The target is a GYD family protein from Methylocaldum marinum.

Target sequence: MSLRPAEPSTSWSVRVSPDAFHVAYPLPCDLVSNTAEGLIMAIYIVLNQFTDQGVRALKDTTKRADTIREMARKLGVTTKAFYWTLGDYDVVDIFDAPDDASIAALVASIGAAGNVRTQTLRAFSEEEMNGIIAKLG

Starting nanobody, numbered sequentially along the chain: QVQLQESGGGLVQAGGSLRLSCAASGTISDILFMGWYRQAPGKERELVAGITSSGTTIYADSVKSRFTISRDNAKNTVYLQMNSLKPEDTAVYYCAAVSGSNLGGLYWGQGTQVTVSS

Predicted structure:
Amino acid sequence: MSLRPAEPSTSWSVRVSPDAFHVAYPLPCDLVSNTAEGLIMAIYIVLNQFTDQGVRALKDTTKRADTIREMARKLGVTTKAFYWTLGDYDVVDIFDAPDDASIAALVASIGAAGNVRTQTLRAFSEEEMNGIIAKLG
Amino acid sequence: QVQLQESGGGLVQAGGSLRLSCAASGTISDILFMGWYRQAPGKERELVAGITSSGTTIYADSVKSRFTISRDNAKNTVYLQMNSLKPEDTAVYYCAAVSGSNLGGLYWGQGTQVTVSS
Repeated sequence: MSLRPAEPSTSWSVRVSPDAFHVAYPLPCDLVSNTAEGLIMAIYIVLNQFTDQGVRALKDTTKRADTIREMARKLGVTTKAFYWTLGDYDVVDIFDAPDDASIAALVASIGAAGNVRTQTLRAFSEEEMNGIIAKLG
Repeated sequence: QVQLQESGGGLVQAGGSLRLSCAASGTISDILFMGWYRQAPGKERELVAGITSSGTTIYADSVKSRFTISRDNAKNTVYLQMNSLKPEDTAVYYCAAVSGSNLGGLYWGQGTQVTVSS
């Protein structure tokens, strides 16, 4: 008798389906899903701390977020959320990106402006984490 | 550790062209992004153009039709061709790189001055 359970389905590409809807109408930009045809998106969490420059220009923080959203769009990165937080971090950004290179370009440009210092975490959804657990056997 | 060597800056008349080069050396096998940033006096450093390891390019709106970024993978060198230069393009231009080992951090060149006279 085998001591190992049956292997679960090996399908990881849950965001790409042969039956995915092709939208016949233009959608508002805010309603365009991160269901990009042929792309598998990864989740990234960016932790920001204001520099002295960023704090002095705090009134601009939400306008700076608009600039970040536009740059993300140019890189194929979906902005899921920005949260301004209390505690050791001042802003938490959540992105879906097609690869590490796209998020690297975005985060580099955020930091280059001089308003924040950043730390980037590659995050896994519960679904993704279950897929990883399944590989543990 | 990545080292970046910039070249090609200088003085040019409005309407002229320059080509900037940035050669990367050191631990370069996992560079994910290289780009050009510029900083004019009193302004924040801003992205001008960049290219990812997958070949995706990005441009600031102010330079999109005039500047072209390209990469020579064999030489680990990124080029910025700047055409139809305007006085407002005057700035120090910096090359930057991000490696996979320091995601979210940047390696910077020393900068090269570009001055566009009327």

Every structure and outcome here is a computed prediction, and none has been measured in a laboratory.

The first variant changes F to Y at position 33 in CDR1 and L to M at position 106 in CDR3. The original side chains rest on the target's A105 and A108, respectively. The variant scores above the starting design and becomes the template, the design on which further mutations are made. In a shifted pose, Y33 covers target A104, A105 and A108, while M106 stays on A108. The binder's R45 gains a hydrogen bond to the backbone of target A112, and its L47 leaves target M71. Helical alanines offer a low, nonpolar surface that plausibly suits an aromatic ring, but neither mutation can be credited alone.

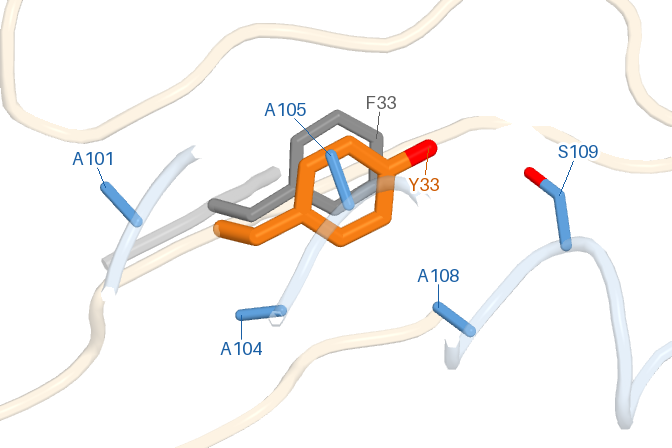
F to Y at position 33 beside target A104, A105 and A108, with the old side chain gray, the new one orange and target residues blue. Each close-up shows one of several predicted models, with close polar atoms joined by dashes; the text counts only contacts that most of the models share.

In CDR2, S to N at position 53 replaces a serine that only grazes target A101. The score is essentially unchanged, and the template stays. Asparagine grazes the same residue, suggesting that this edge position has room for a larger polar group but little use for it.

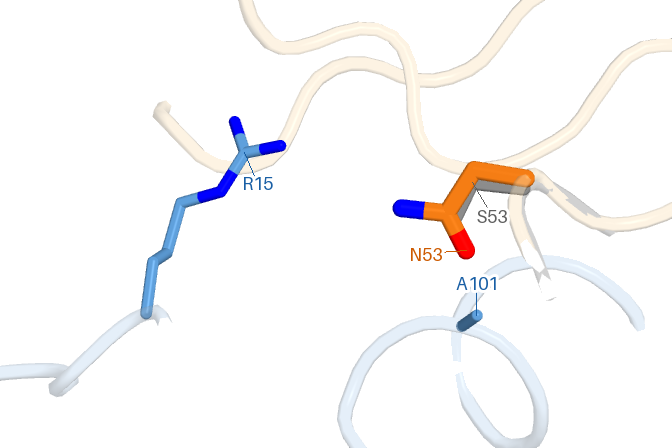
S to N at position 53 near target R15 and A101, with the old binder laid onto the new pose.

Y to P at position 33 exchanges the ring lying across target A104, A105 and A108. This variant is far inferior by the score, and no reliable pose emerges. Proline cannot cover the same surface, and its constrained backbone may also distort CDR1.

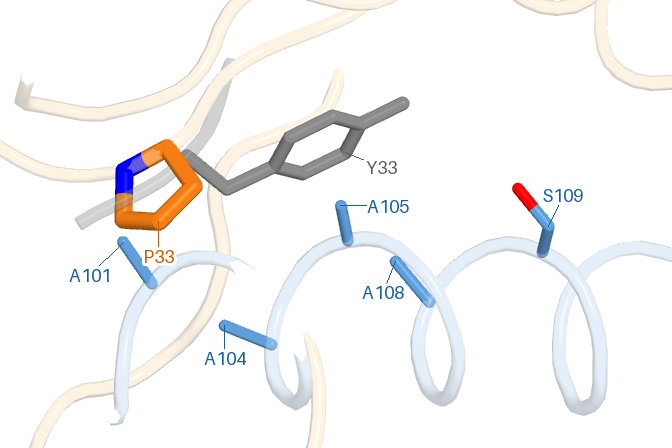
Y to P at position 33 by target A104, A105 and A108, with the variant laid onto the earlier pose.

The serine at the margin of target A101 changes next, S to G at position 53. The result is expected to be a weaker binder than the template. Glycine makes no consistent target contact, but losing so marginal a touch hardly explains the decline. Since serine and asparagine both serve, glycine may leave the loop too flexible.

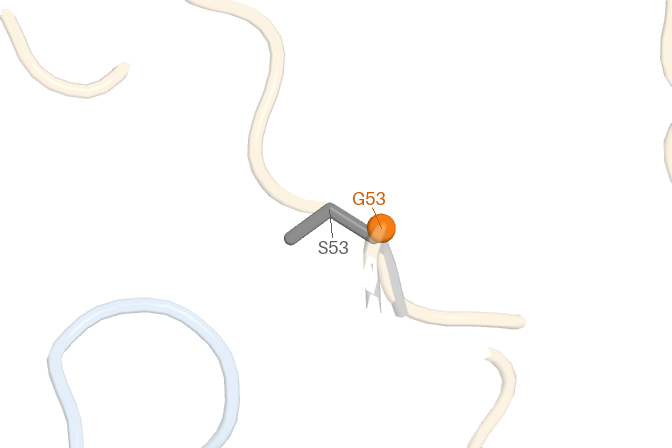
S to G at position 53, with the old binder laid onto the new pose and no target residue close enough to draw.

I to L at position 58 alters a CDR2 side chain that lies against target K74 and L75. The variant scores level with the template and is not retained. Leucine meets the same residues, so either isomer seems to suit the nonpolar patch formed by the target's leucine and the stem of its lysine.

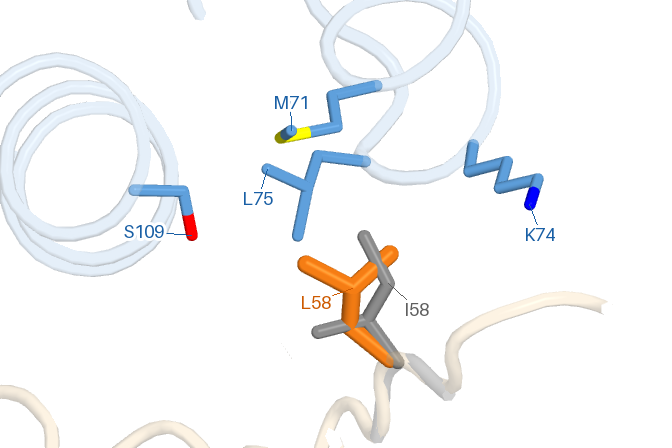
I to L at position 58 beside target M71, K74 and L75.

The next variant combines L to F at position 32 with L to S at position 103. The first leucine touches target D100, A101 and A104, and the second touches target T120. Together the mutations score far below the template, and the binder cannot be placed with confidence. Phenylalanine may crowd the helix, or serine may give up useful nonpolar packing; the two effects cannot be separated.

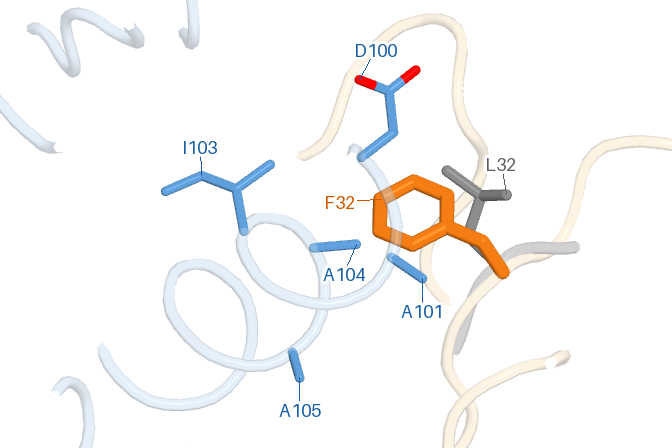
L to F at position 32 near target D100, A101 and A104, with the variant laid onto the earlier pose.

In CDR3, G to S at position 104 adds a side chain to a residue whose backbone hydrogen-bonds to target T118. The variant is predicted to be a stronger binder and becomes the template. S104 lies against target Q119 and hydrogen-bonds to the backbone of T120. The neighboring binder residue L103 also gains a backbone hydrogen bond to T120, and M106 reaches target G111. A small polar side chain probably helps secure the loop along this strand.

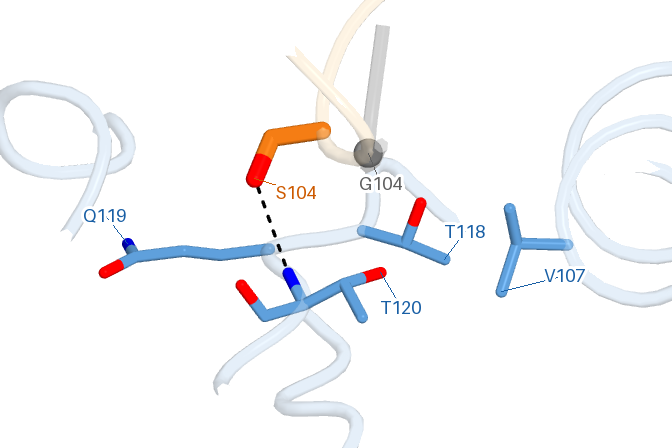
G to S at position 104 alongside target T118, Q119 and T120.

T to S at position 52 removes a methyl group from a CDR2 residue resting on target A101. By the score, the variant is far inferior. Serine still touches A101, though the binder's R45 loses its hydrogen bond to target A112. The local contacts do not explain so large a drop; the branched side chain may support the loop's shape or the fit against the helix.

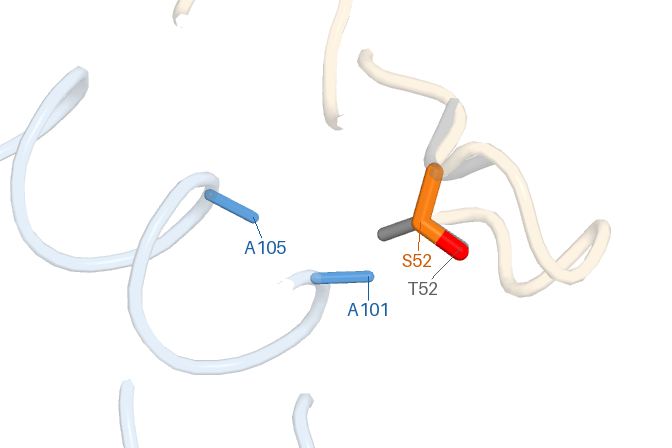
T to S at position 52 near target A101 and A105.

M to A at position 106 shortens a side chain touching target A108 and G111. This variant scores above the template and replaces it. Alanine keeps the contact with A108, and the binder's S104 regains the backbone hydrogen bond to target T118, while its L32 leaves target A104. Less bulk may allow CDR3 to settle more comfortably between helix and strand.

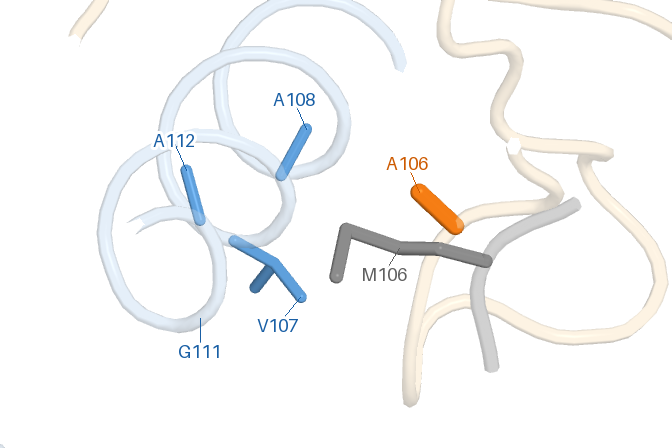
M to A at position 106 beside target V107, A108, G111 and A112.

L to V at position 32 trims the residue now touching target D100 and A101. The score holds about steady, so leucine stays. Valine reaches only A101, which suggests that the contact with D100 contributes little.

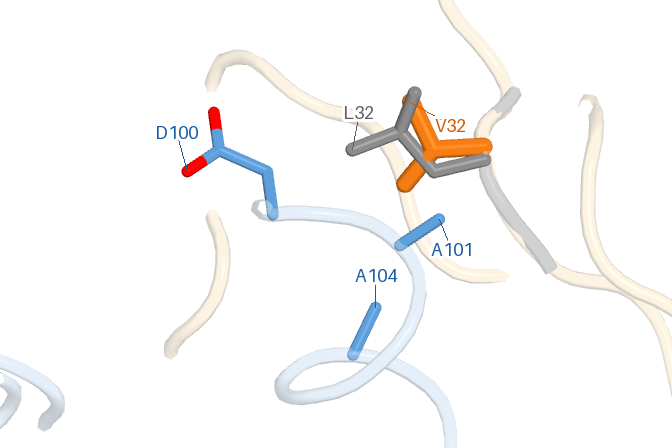
L to V at position 32 near target D100, A101 and A104.

The threonine on target A101 changes in another variant, T to I at position 52. It scores much like the template and is set aside. Isoleucine keeps that contact, while the binder's I58 loses touch with target K74. Threonine and isoleucine both branch at the beta carbon and serine does not, so shape appears to matter more here than a hydroxyl.

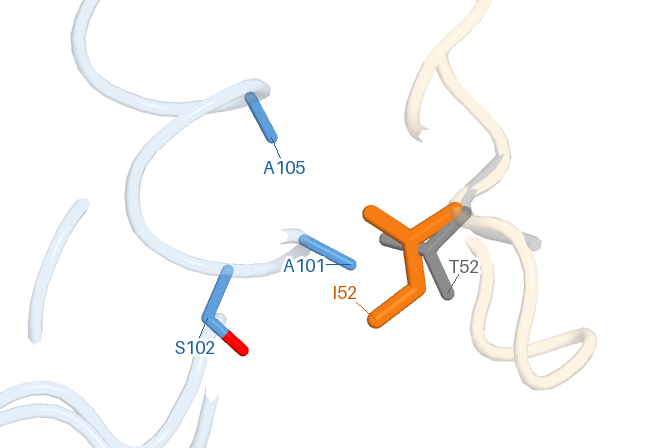
T to I at position 52 by target A101, S102 and A105.

S to T at position 54 concerns a CDR2 residue with no persistent target contact. No clear change in binding is predicted, and the template stands. Threonine only brushes target D99 and A101, probably too lightly to matter.

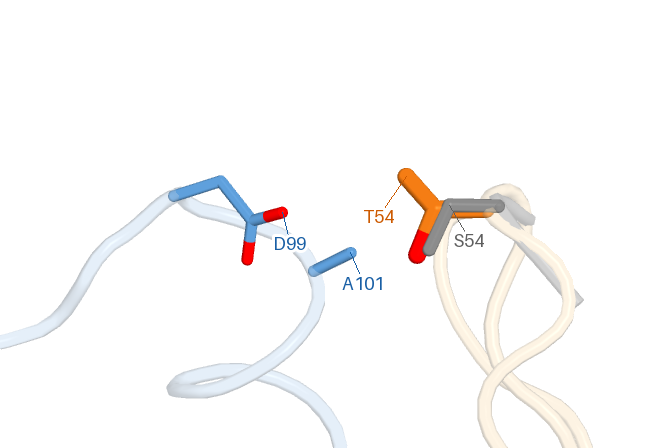
S to T at position 54 near target D99 and A101, with the old binder laid onto the new pose.

S to V at position 104 replaces the serine that touches target Q119 and hydrogen-bonds to T118 and T120. A weaker binder is expected. Valine retains the backbone bond to T118 and the contact with Q119, but the bond to T120 disappears. The pose shifts, and the binder's A106 leaves target A108. Serine's advantage over both glycine and valine points to its hydroxyl, although valine's bulk may also interfere.

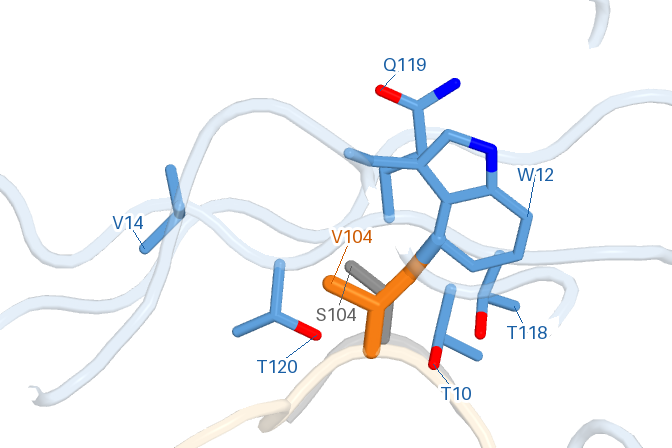
S to V at position 104 along target T118, Q119 and T120, with the old binder laid onto the new pose.

Two CDR3 mutations come together, V to Y at position 98 and L to Q at position 103. The valine rests on target A104 and A108; the leucine touches target D100, A104 and T120, with a backbone hydrogen bond to T120. The pair scores below the template. Y98 meets target A104 and V107, while Q103 only skims the strand from T118 to T120. The binder also loses the bond from S104 to target T118 and the salt bridge from E44 to target R64. Added bulk at 98, added polarity at 103, or both may unseat the loop.

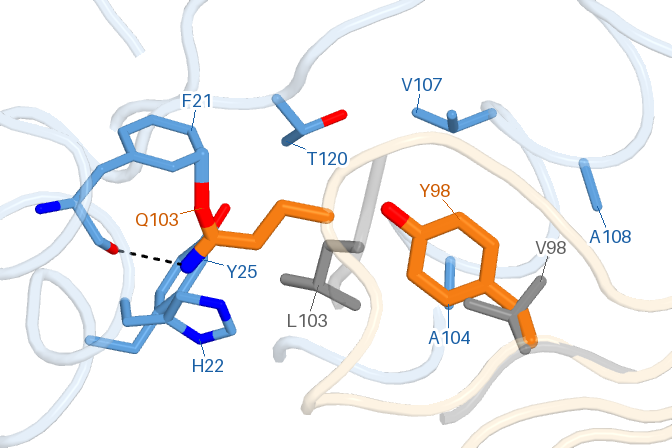
V to Y at position 98 and L to Q at position 103 near target A104, V107, A108 and T120, with the old binder laid onto the new pose.

G to R at position 105 puts a long, charged side chain where glycine grazes target V107. The variant is neither superior nor inferior by the score, and glycine is kept. Arginine finds no lasting partner and probably faces solvent. A few contacts lapse, including the bond from binder S104 to target T118, without evident cost.

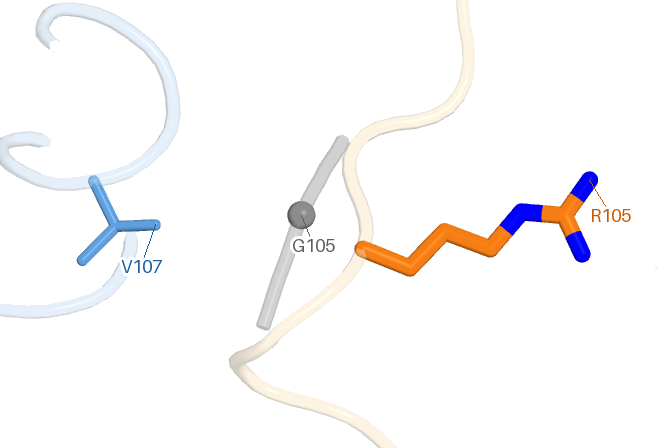
G to R at position 105 near target V107.

The best design overall carries F to Y at position 33, G to S at position 104 and L to A at position 106, the last by way of methionine. It scores far above the starting design, and its interface is predicted with confidence.

Final sequence: QVQLQESGGGLVQAGGSLRLSCAASGTISDILYMGWYRQAPGKERELVAGITSSGTTIYADSVKSRFTISRDNAKNTVYLQMNSLKPEDTAVYYCAAVSGSNLSGAYWGQGTQVTVSS

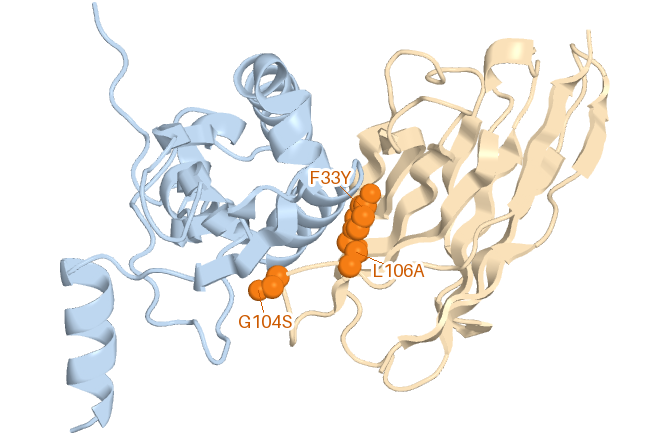
The final complex, with the target pale blue, the binder pale orange and the side chains that differ from the start as orange spheres.

The predictions favor a binder that covers the target's alanine-rich helix, around A101, A104, A105 and A108, with closely fitting side chains. On the binder, this means an aromatic ring at 33, a beta-branched residue at 52, leucine or valine at 32, and a small alanine at 106. Along the target strand from T118 to T120, they favor serine at 104, with its hydrogen bonds, beside L103. Isoleucine or leucine at 58 suits target K74 and L75.

Unchanged binder residues complete the modelled interface, though their importance is untested. Y37 hydrogen-bonds to target S109, R45 and W108 meet target A112, and E44 and D61 form salt bridges with target R64 and K74, respectively.

Binder positions 53, 54 and 105 accept some substitutions without gain. The predictions disfavor proline at 33, serine at 52, glycine at 53 and valine at 104. They also disfavor both variants that make 103 polar while enlarging 32 or 98, although the responsible mutation in each pair remains unknown.